# Editing a minibinder against an ESAT-6-like protein

The starting design is a 72-residue minibinder that lays its strands and a helix against the helices of an ESAT-6-like protein from Bacillota.

Target sequence: MANIKVTPEELNSQGDSLVSYAGDLSDILKQIDAKIAEIDNGWDGLAQTAYTGMYSEMKTSLDQFPELVRSLGEATKSAAEAFSSVDEQLQSGFNSAM

Starting design: DDKLLQRIEAEEGDKSLTLEIYEDEDGKFSLYMSFGDGDDEYDDELAESDNYDLLLLAAYVFAVAFLEPAAQ

The two are predicted to dock like this:
């Protein structure tokens, strides 16, 4: 079973992994762009033209995902910092006020 | 031994998209995409990676983009 309580270090590590994954996803999309360009430059039957046309229609949406994943990673890291701050206040920070 | 690990199928009207991930004998993964529109169908290998989870993410991204092509 998953642990309800996560450490800020684990959240920060997961955020870093997501940022790295965003770069890797961007690289995969570039590999796919190159393959589509090969299909476009080759012998184009009706099926190949439909294939590359469909890709062209999706392209704007596809290109948004690396930044979405990066933003999620950065948000996860921001949450890790917030949890660390709240946890310290609940367990140790209020002791100094007393 | 090219082993099929995952197949994702999406349909919208007369159009269909199929994403498949295979593993070869060396443990490398490949992503294939098949697109059909009526009687026309084409399939090709789009990408290779040592990272299965990365190709799986890409496959889901394609499926989402296919179902929501107007997103900007």

The binder's third and fourth strands cover target residues including I32, K35, I39, Y51 and M54, while its helix runs from target Y21 toward M58, L62 and F65. All structures and outcomes here are computed, and none has been confirmed by experiment.

## F35I/F62I

Binder F35 rests on target A50, Y51 and M54, and binder F62 on target I32, Y55, M58 and L62. Does changing both to isoleucine loosen the predicted hold?

No, it is about the same, and the start remains the running best. I35 keeps target Y51 and M54, and I62 keeps target M58 and L62, suggesting that neither ring is essential.

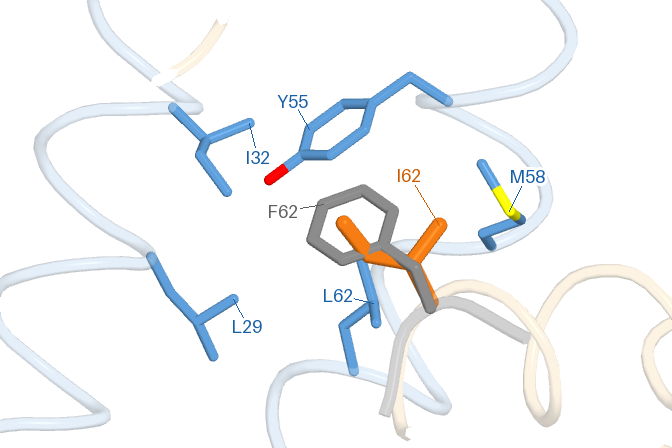
F62I beside target I32, Y55, M58 and L62, with the old side chain gray, the new one orange and target residues blue. Here and below, any dashes link polar atoms that lie close in one sampled model; the discussion ignores those that don't recur across predictions.

## D53F

In the binder's helix, D53 makes a backbone hydrogen bond to target Y21. Is D53F predicted to strengthen or weaken binding?

To weaken it greatly. F53 finds no steady partner, and distant binder M33 loses its hydrogen bond to target Y51. Replacing a charge with an unpartnered hydrophobic ring may shift how the binder sits.

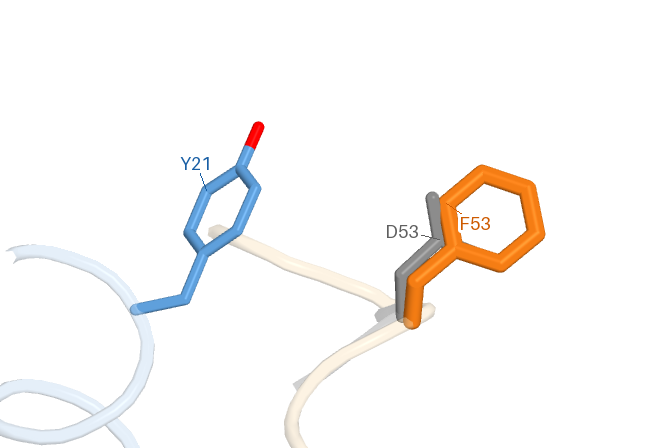
D53F with target Y21.

## E45K/N51R

Binder E45, in the fourth strand, grazes target K35, and binder loop residue N51 grazes target Y21. How does E45K/N51R stack up against the running best on predicted binding?

Roughly level, so it is not kept. K45 stays marginal, while R51 forms a salt bridge with target D24. Such pairs compete with water, which may explain the lack of gain.

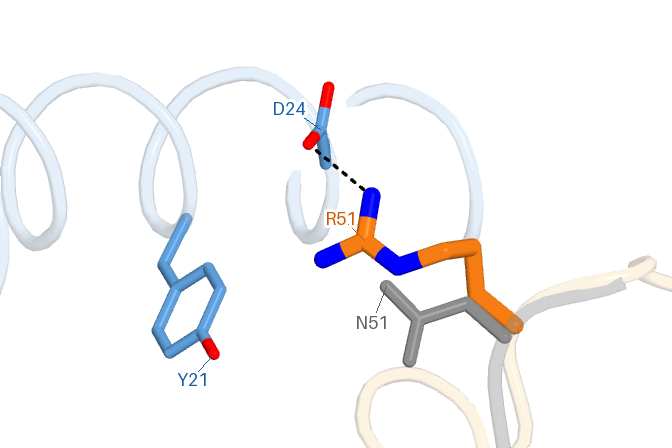
N51R with target Y21 and D24.

## L54M/L57M

In the binder's helix, L54 touches target Y21, D24, L25 and I28, and L57 shares Y21 and L25. True or false: L54M/L57M is expected to cost some binding.

True, predicted binding falls. Binder M54 keeps only target Y21 and D24, and binder M57 only target L25. Flexible methionine may fill this patch less snugly, though neither edit is tested alone.

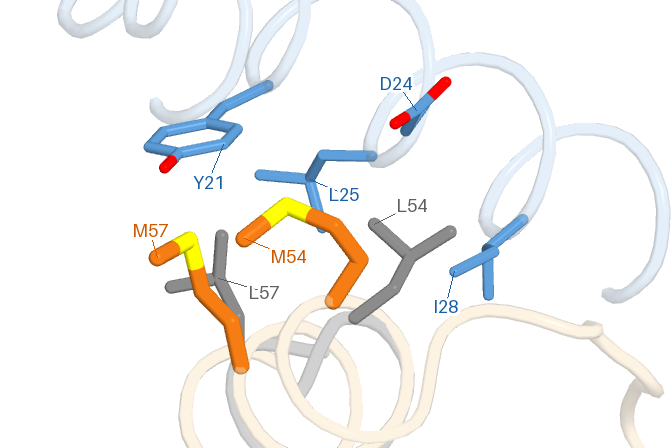
L54M/L57M with target Y21, D24, L25 and I28.

## D44L/F62W

Binder D44, in the fourth strand, forms a salt bridge with target K35 and touches I39, while binder F62 sits among hydrophobic target residues. Does D44L/F62W reduce the modelled hold?

Yes, sharply. The mutant cannot be placed reliably on the target. Tryptophan may be too bulky here, but its effect cannot be separated from that of D44L.

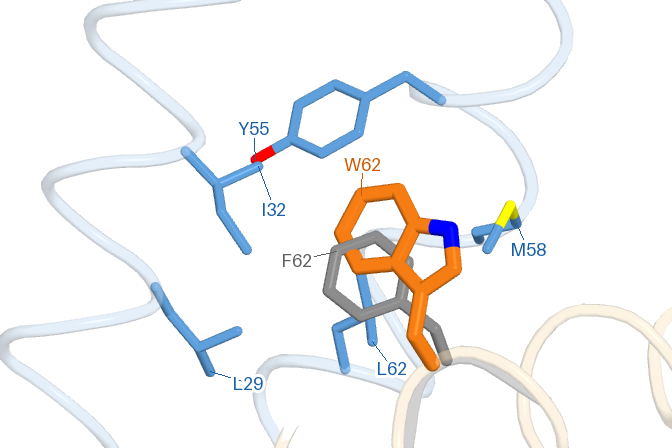
F62W with target I32, Y55, M58 and L62.

## E48G

Binder E48, in the fourth strand, makes a backbone hydrogen bond to target Q31. Should glycine strengthen or weaken predicted binding?

It weakens it. That bond survives, but binder D44 leaves target I39, and two backbone bonds to target Y21 disappear. Glycine is a poor strand former and may loosen this region.

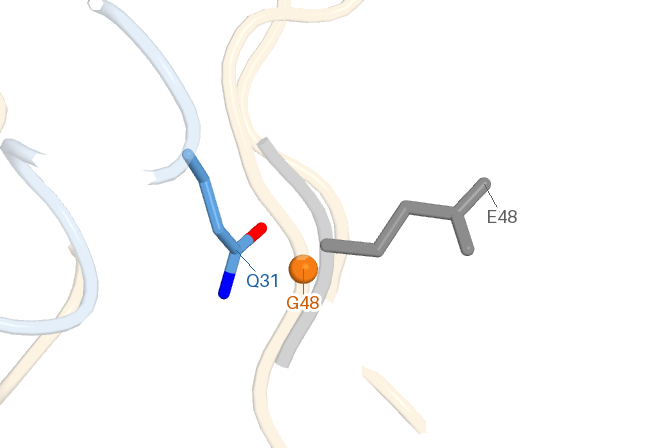
E48G with target Q31.

## M33V/L55V

Binder M33, in the third strand, lies against target Y51 and M54, with a backbone hydrogen bond to Y51. Binder helix residue L55 just brushes target I28. Where does M33V/L55V stand against the running best on predicted binding?

Far behind, with no dependable bound arrangement. Valine lacks methionine's reach and suits helices less well than leucine, so either edit could be responsible.

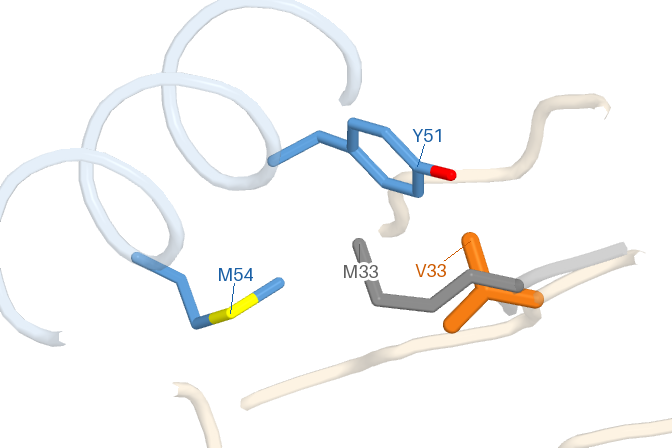
M33V, overlaid on the earlier design's pose, with target Y51 and M54.

## L54K/Q72S

Binder L54 contacts target Y21, D24, L25 and I28, while the binder's last residue, Q72, has no lasting contact. True or false: L54K/Q72S sacrifices predicted binding.

False, it is retained, though the edits are not kept. K54 lies against target D24 and I28, so lysine's long carbon stem may partly stand in for leucine.

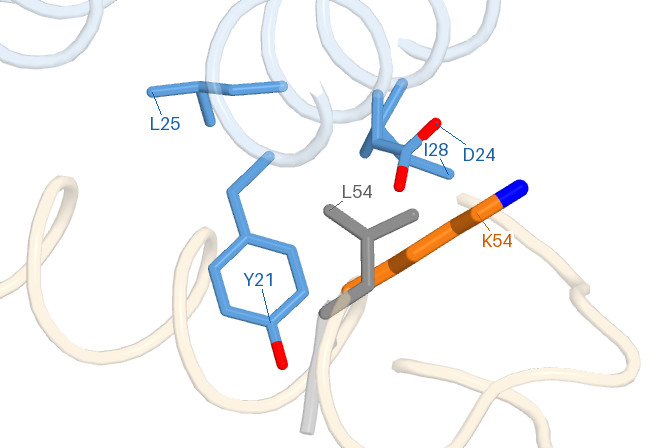
L54K with target Y21, D24, L25 and I28.

## A65L

A65, in the binder's helix, nestles against target M58 and L62. Does leucine here reduce the predicted hold?

Yes, severely, and no trustworthy placement emerges. Alanine probably allows a close approach between helices that a larger side chain obstructs.

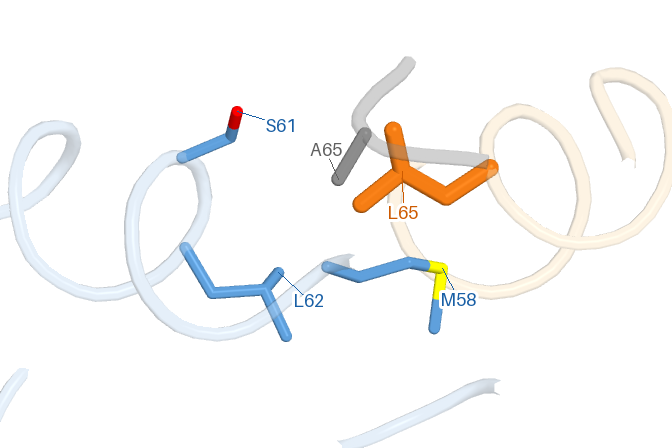
A65L with target M58, S61 and L62.

## A58T

A58, also in the binder's helix, scarcely reaches target L25 and I28. Is A58T predicted to strengthen or weaken binding?

To strengthen it, and this mutant becomes the running best. T58 settles against target I28, and binder F66 gains target M54, although both backbone bonds to target Y21 go. The slightly larger side chain seems to fill spare room.

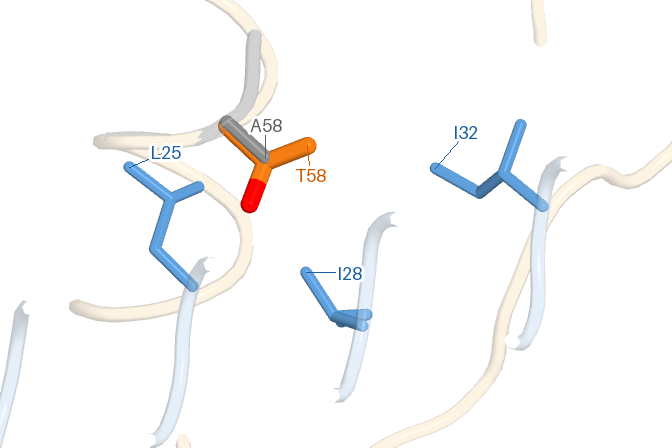
A58T with target L25, I28 and I32.

## N51Y/T58F

Binder N51 sits at the fringe of target Y21, and the new T58 touches target I28. How does N51Y/T58F compare with the running best on predicted binding?

It falls far behind. The new tyrosine reaches target Y21, and F58 meets target L25, I28, L29 and I32, but binder M33 loses its bond to target Y51 and binder L46 loses contact with that residue. The added bulk may lever the strands out of position.

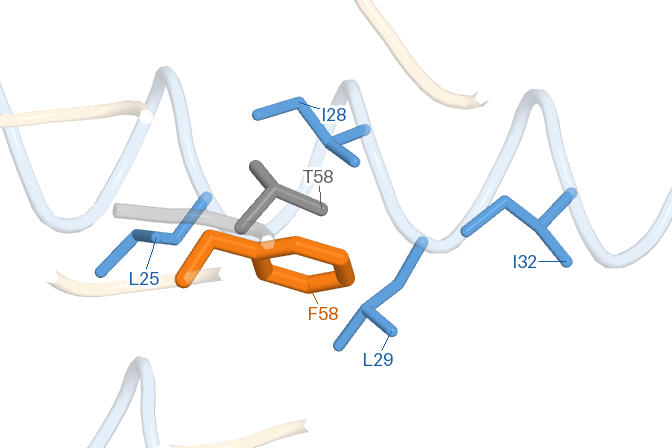
T58F with target L25, I28, L29 and I32.

## Y42R/L46F

In the fourth strand, binder Y42 covers target A47, Q48 and Y51, and binder L46 bridges target I32 and Y51. True or false: Y42R/L46F costs predicted binding.

True, a great deal. R42 moves to target W43, and F46 lies on target I32, K35, I36 and I39. Both positions, along with binder M33, let go of target Y51, which plausibly explains the loss.

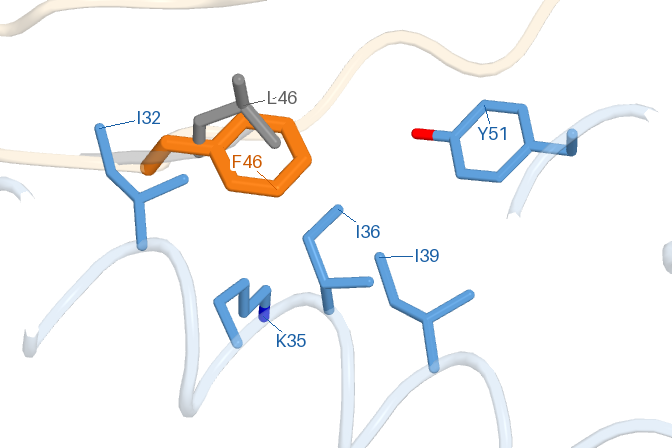
L46F with target I32, K35, I36, I39 and Y51.

## F62S/F66V

Binder F62 now touches target L29, I32, Y55, M58 and L62, and its helix neighbor F66 touches target M54 and M58. Does F62S/F66V loosen the computed hold?

Yes, greatly. S62 keeps only target M58, and V66 hardly reaches either former partner. Together the edits probably strip away too much hydrophobic surface.

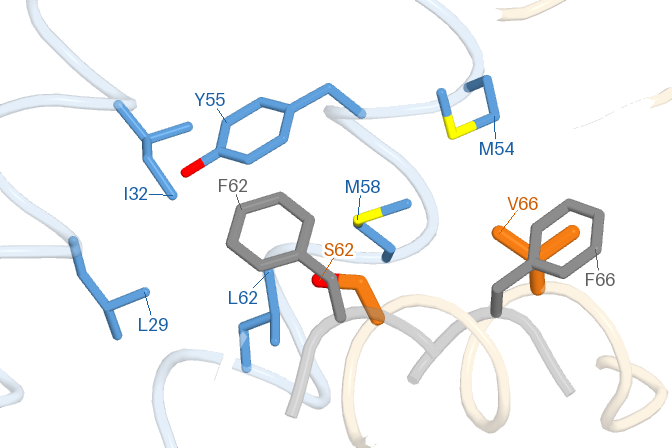
F62S/F66V with target I32, M54, Y55, M58 and L62.

## L55M

In the running best, binder L55 leans on target I28. Is L55M expected to strengthen or weaken binding?

Neither, and the running best stands. Methionine makes the same contact, apparently serving as well as the similarly sized leucine.

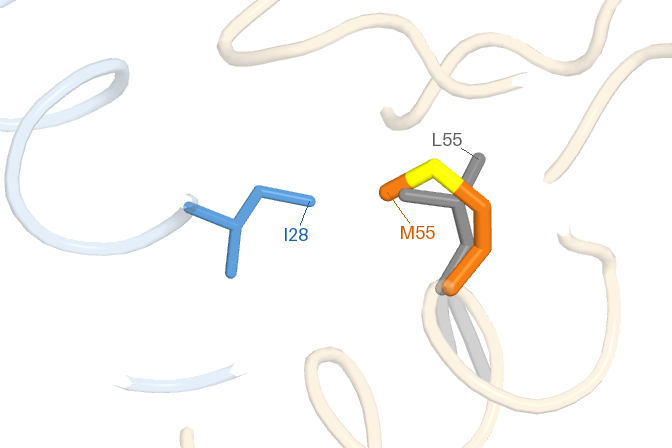
L55M with target I28.

## L46Y

Binder L46 spans target I32 and Y51. How does L46Y alone stack up on predicted binding?

Far behind the running best. Y46 touches target I32, K35, I36 and I39 and even hydrogen bonds to Y51, but binder M33 loses target Y51 and binder F35 loses target A50. The same losses accompany Y42R/L46F, suggesting that a ring here displaces the third strand.

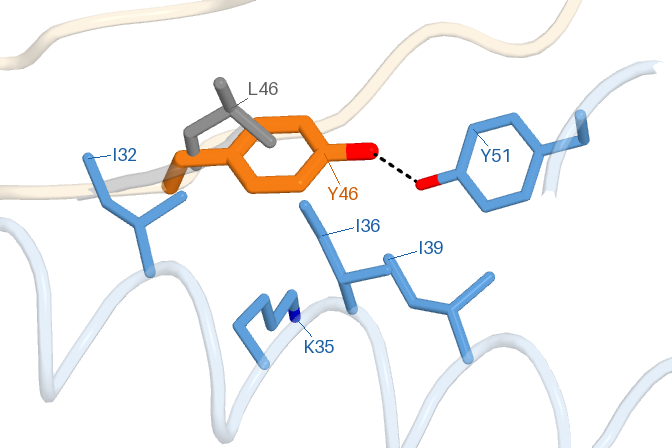
L46Y with target I32, K35, I36, I39 and Y51.

## E41Y/Y42H

In the fourth strand, binder E41 skims target A47, and binder Y42 rests on target A47, Q48 and Y51. True or false: E41Y/Y42H gives up predicted binding.

False, it stays about level, and the running best is unchanged. Y41 remains peripheral, while H42 keeps all three partners, so a smaller ring appears sufficient.

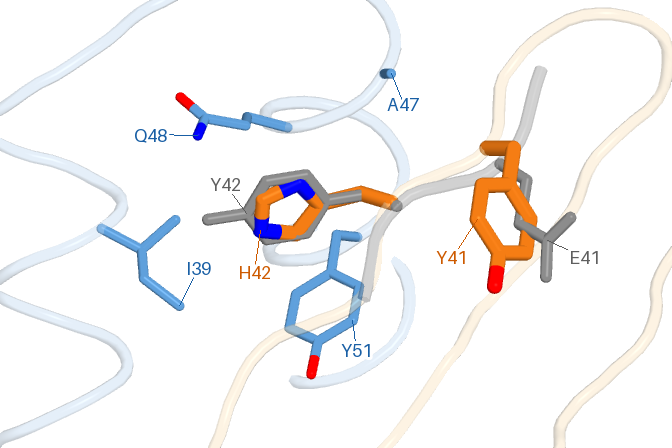
E41Y/Y42H with target I39, A47, Q48 and Y51.

## F35Y/P69A

Binder F35, in the third strand, lies on target A50, Y51 and M54, while binder helix residue P69 has no stable partner. Does F35Y/P69A reduce the predicted hold?

No, the hold becomes firmer, and both edits join A58T in the running best. Y35 keeps the same partners, A69 meets target E57 and M58, and binder E68 gains a hydrogen bond to target S61. Removing proline may let the helix end settle closer, although neither edit is tested separately.

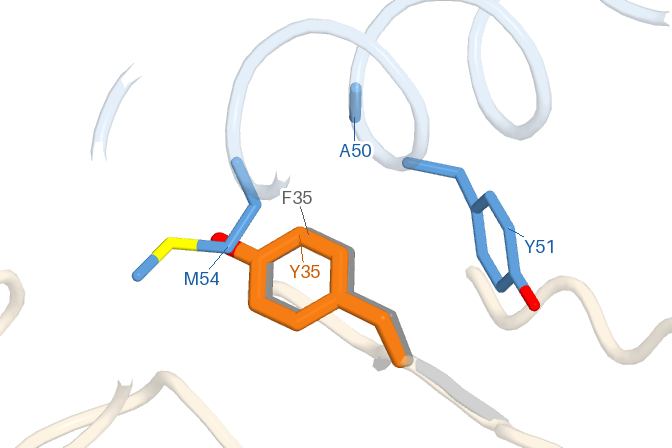
F35Y with target A50, Y51 and M54.

## D44P/F62L

Binder D44 pairs with target K35 and touches I39, while binder F62 spans target L29, I32, Y55, M58 and L62. Is D44P/F62L predicted to strengthen or weaken binding?

Neither, so it is set aside. P44 gives up the salt bridge but touches target I39 and Y51, and the new leucine retains target M58 and L62. Fresh packing, including binder T58 on target L25, may offset the losses.

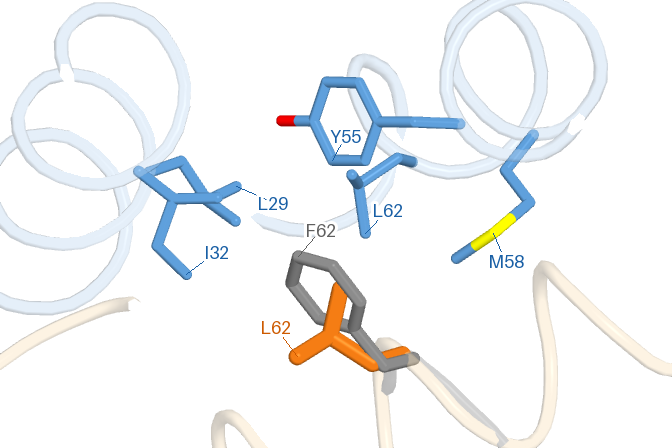
F62L with target I32, Y55, M58 and L62.

## L46A/A69R

Binder L46 contacts target I32 and Y51, and binder A69 contacts target E57 and M58. Where does L46A/A69R stand against the running best on predicted binding?

Behind it. R69 forms a salt bridge with target E57 and keeps M58, but A46 reaches only target I32. Binder M33 loses its bond to target Y51, and binder D44 its salt bridge. Alanine may leave a gap, though arginine could share the blame.

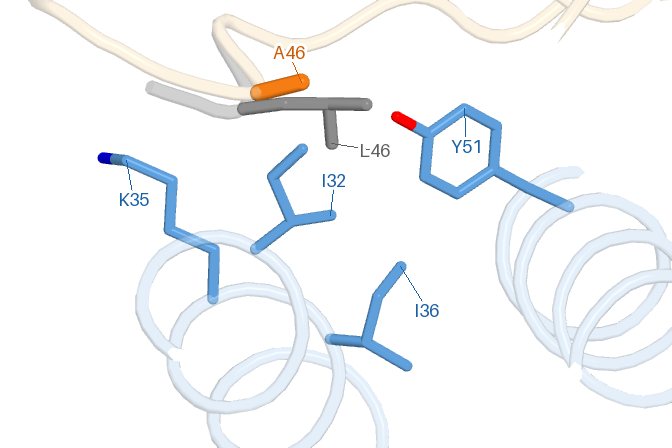
L46A with target I32, K35, I36 and Y51.

## What the target wants from a binder

The best design overall is A58T/F35Y/P69A, with a confidently modelled interface and far better predicted binding than the start.

Final design: DDKLLQRIEAEEGDKSLTLEIYEDEDGKFSLYMSYGDGDDEYDDELAESDNYDLLLLTAYVFAVAFLEAAAQ

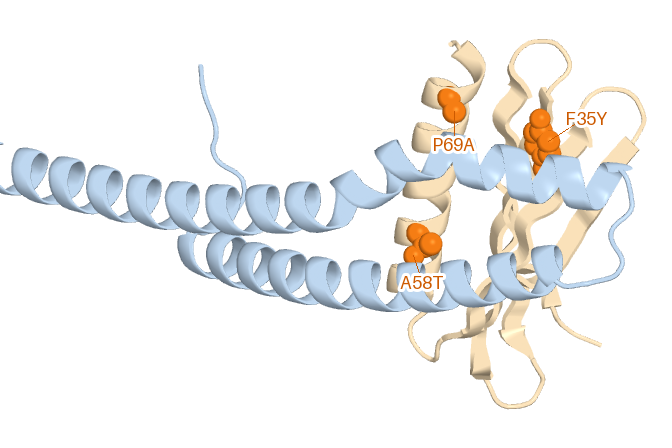
The final complex, with the target pale blue, the binder pale orange and the changed side chains as orange spheres.

The predictions favor binder strands that stay seated around target Y51: M33 with its backbone bond, tyrosine at 35, a ring such as tyrosine or histidine at 42, and leucine at 46. Every replacement tried at 46, larger or smaller, accompanies a loss.

On the binder's helix, they favor modest threonine at 58 against target I28, small alanine at 65, and substantial hydrophobic side chains at 62 and 66 around target M58. Phenylalanine, leucine and isoleucine all appear workable at 62. Alanine in place of proline at 69, tested together with Y35, extends the modelled interface.

They disfavor bulk at binder position 65, rings at 46, phenylalanine at 53 and glycine at 48. Paired edits also caution against phenylalanine at 58, tryptophan or serine at 62, and valine at 33. Neither mutant with a new salt bridge comes out ahead, so the predictions appear to reward a well-sized hydrophobic fit more than added charge pairs.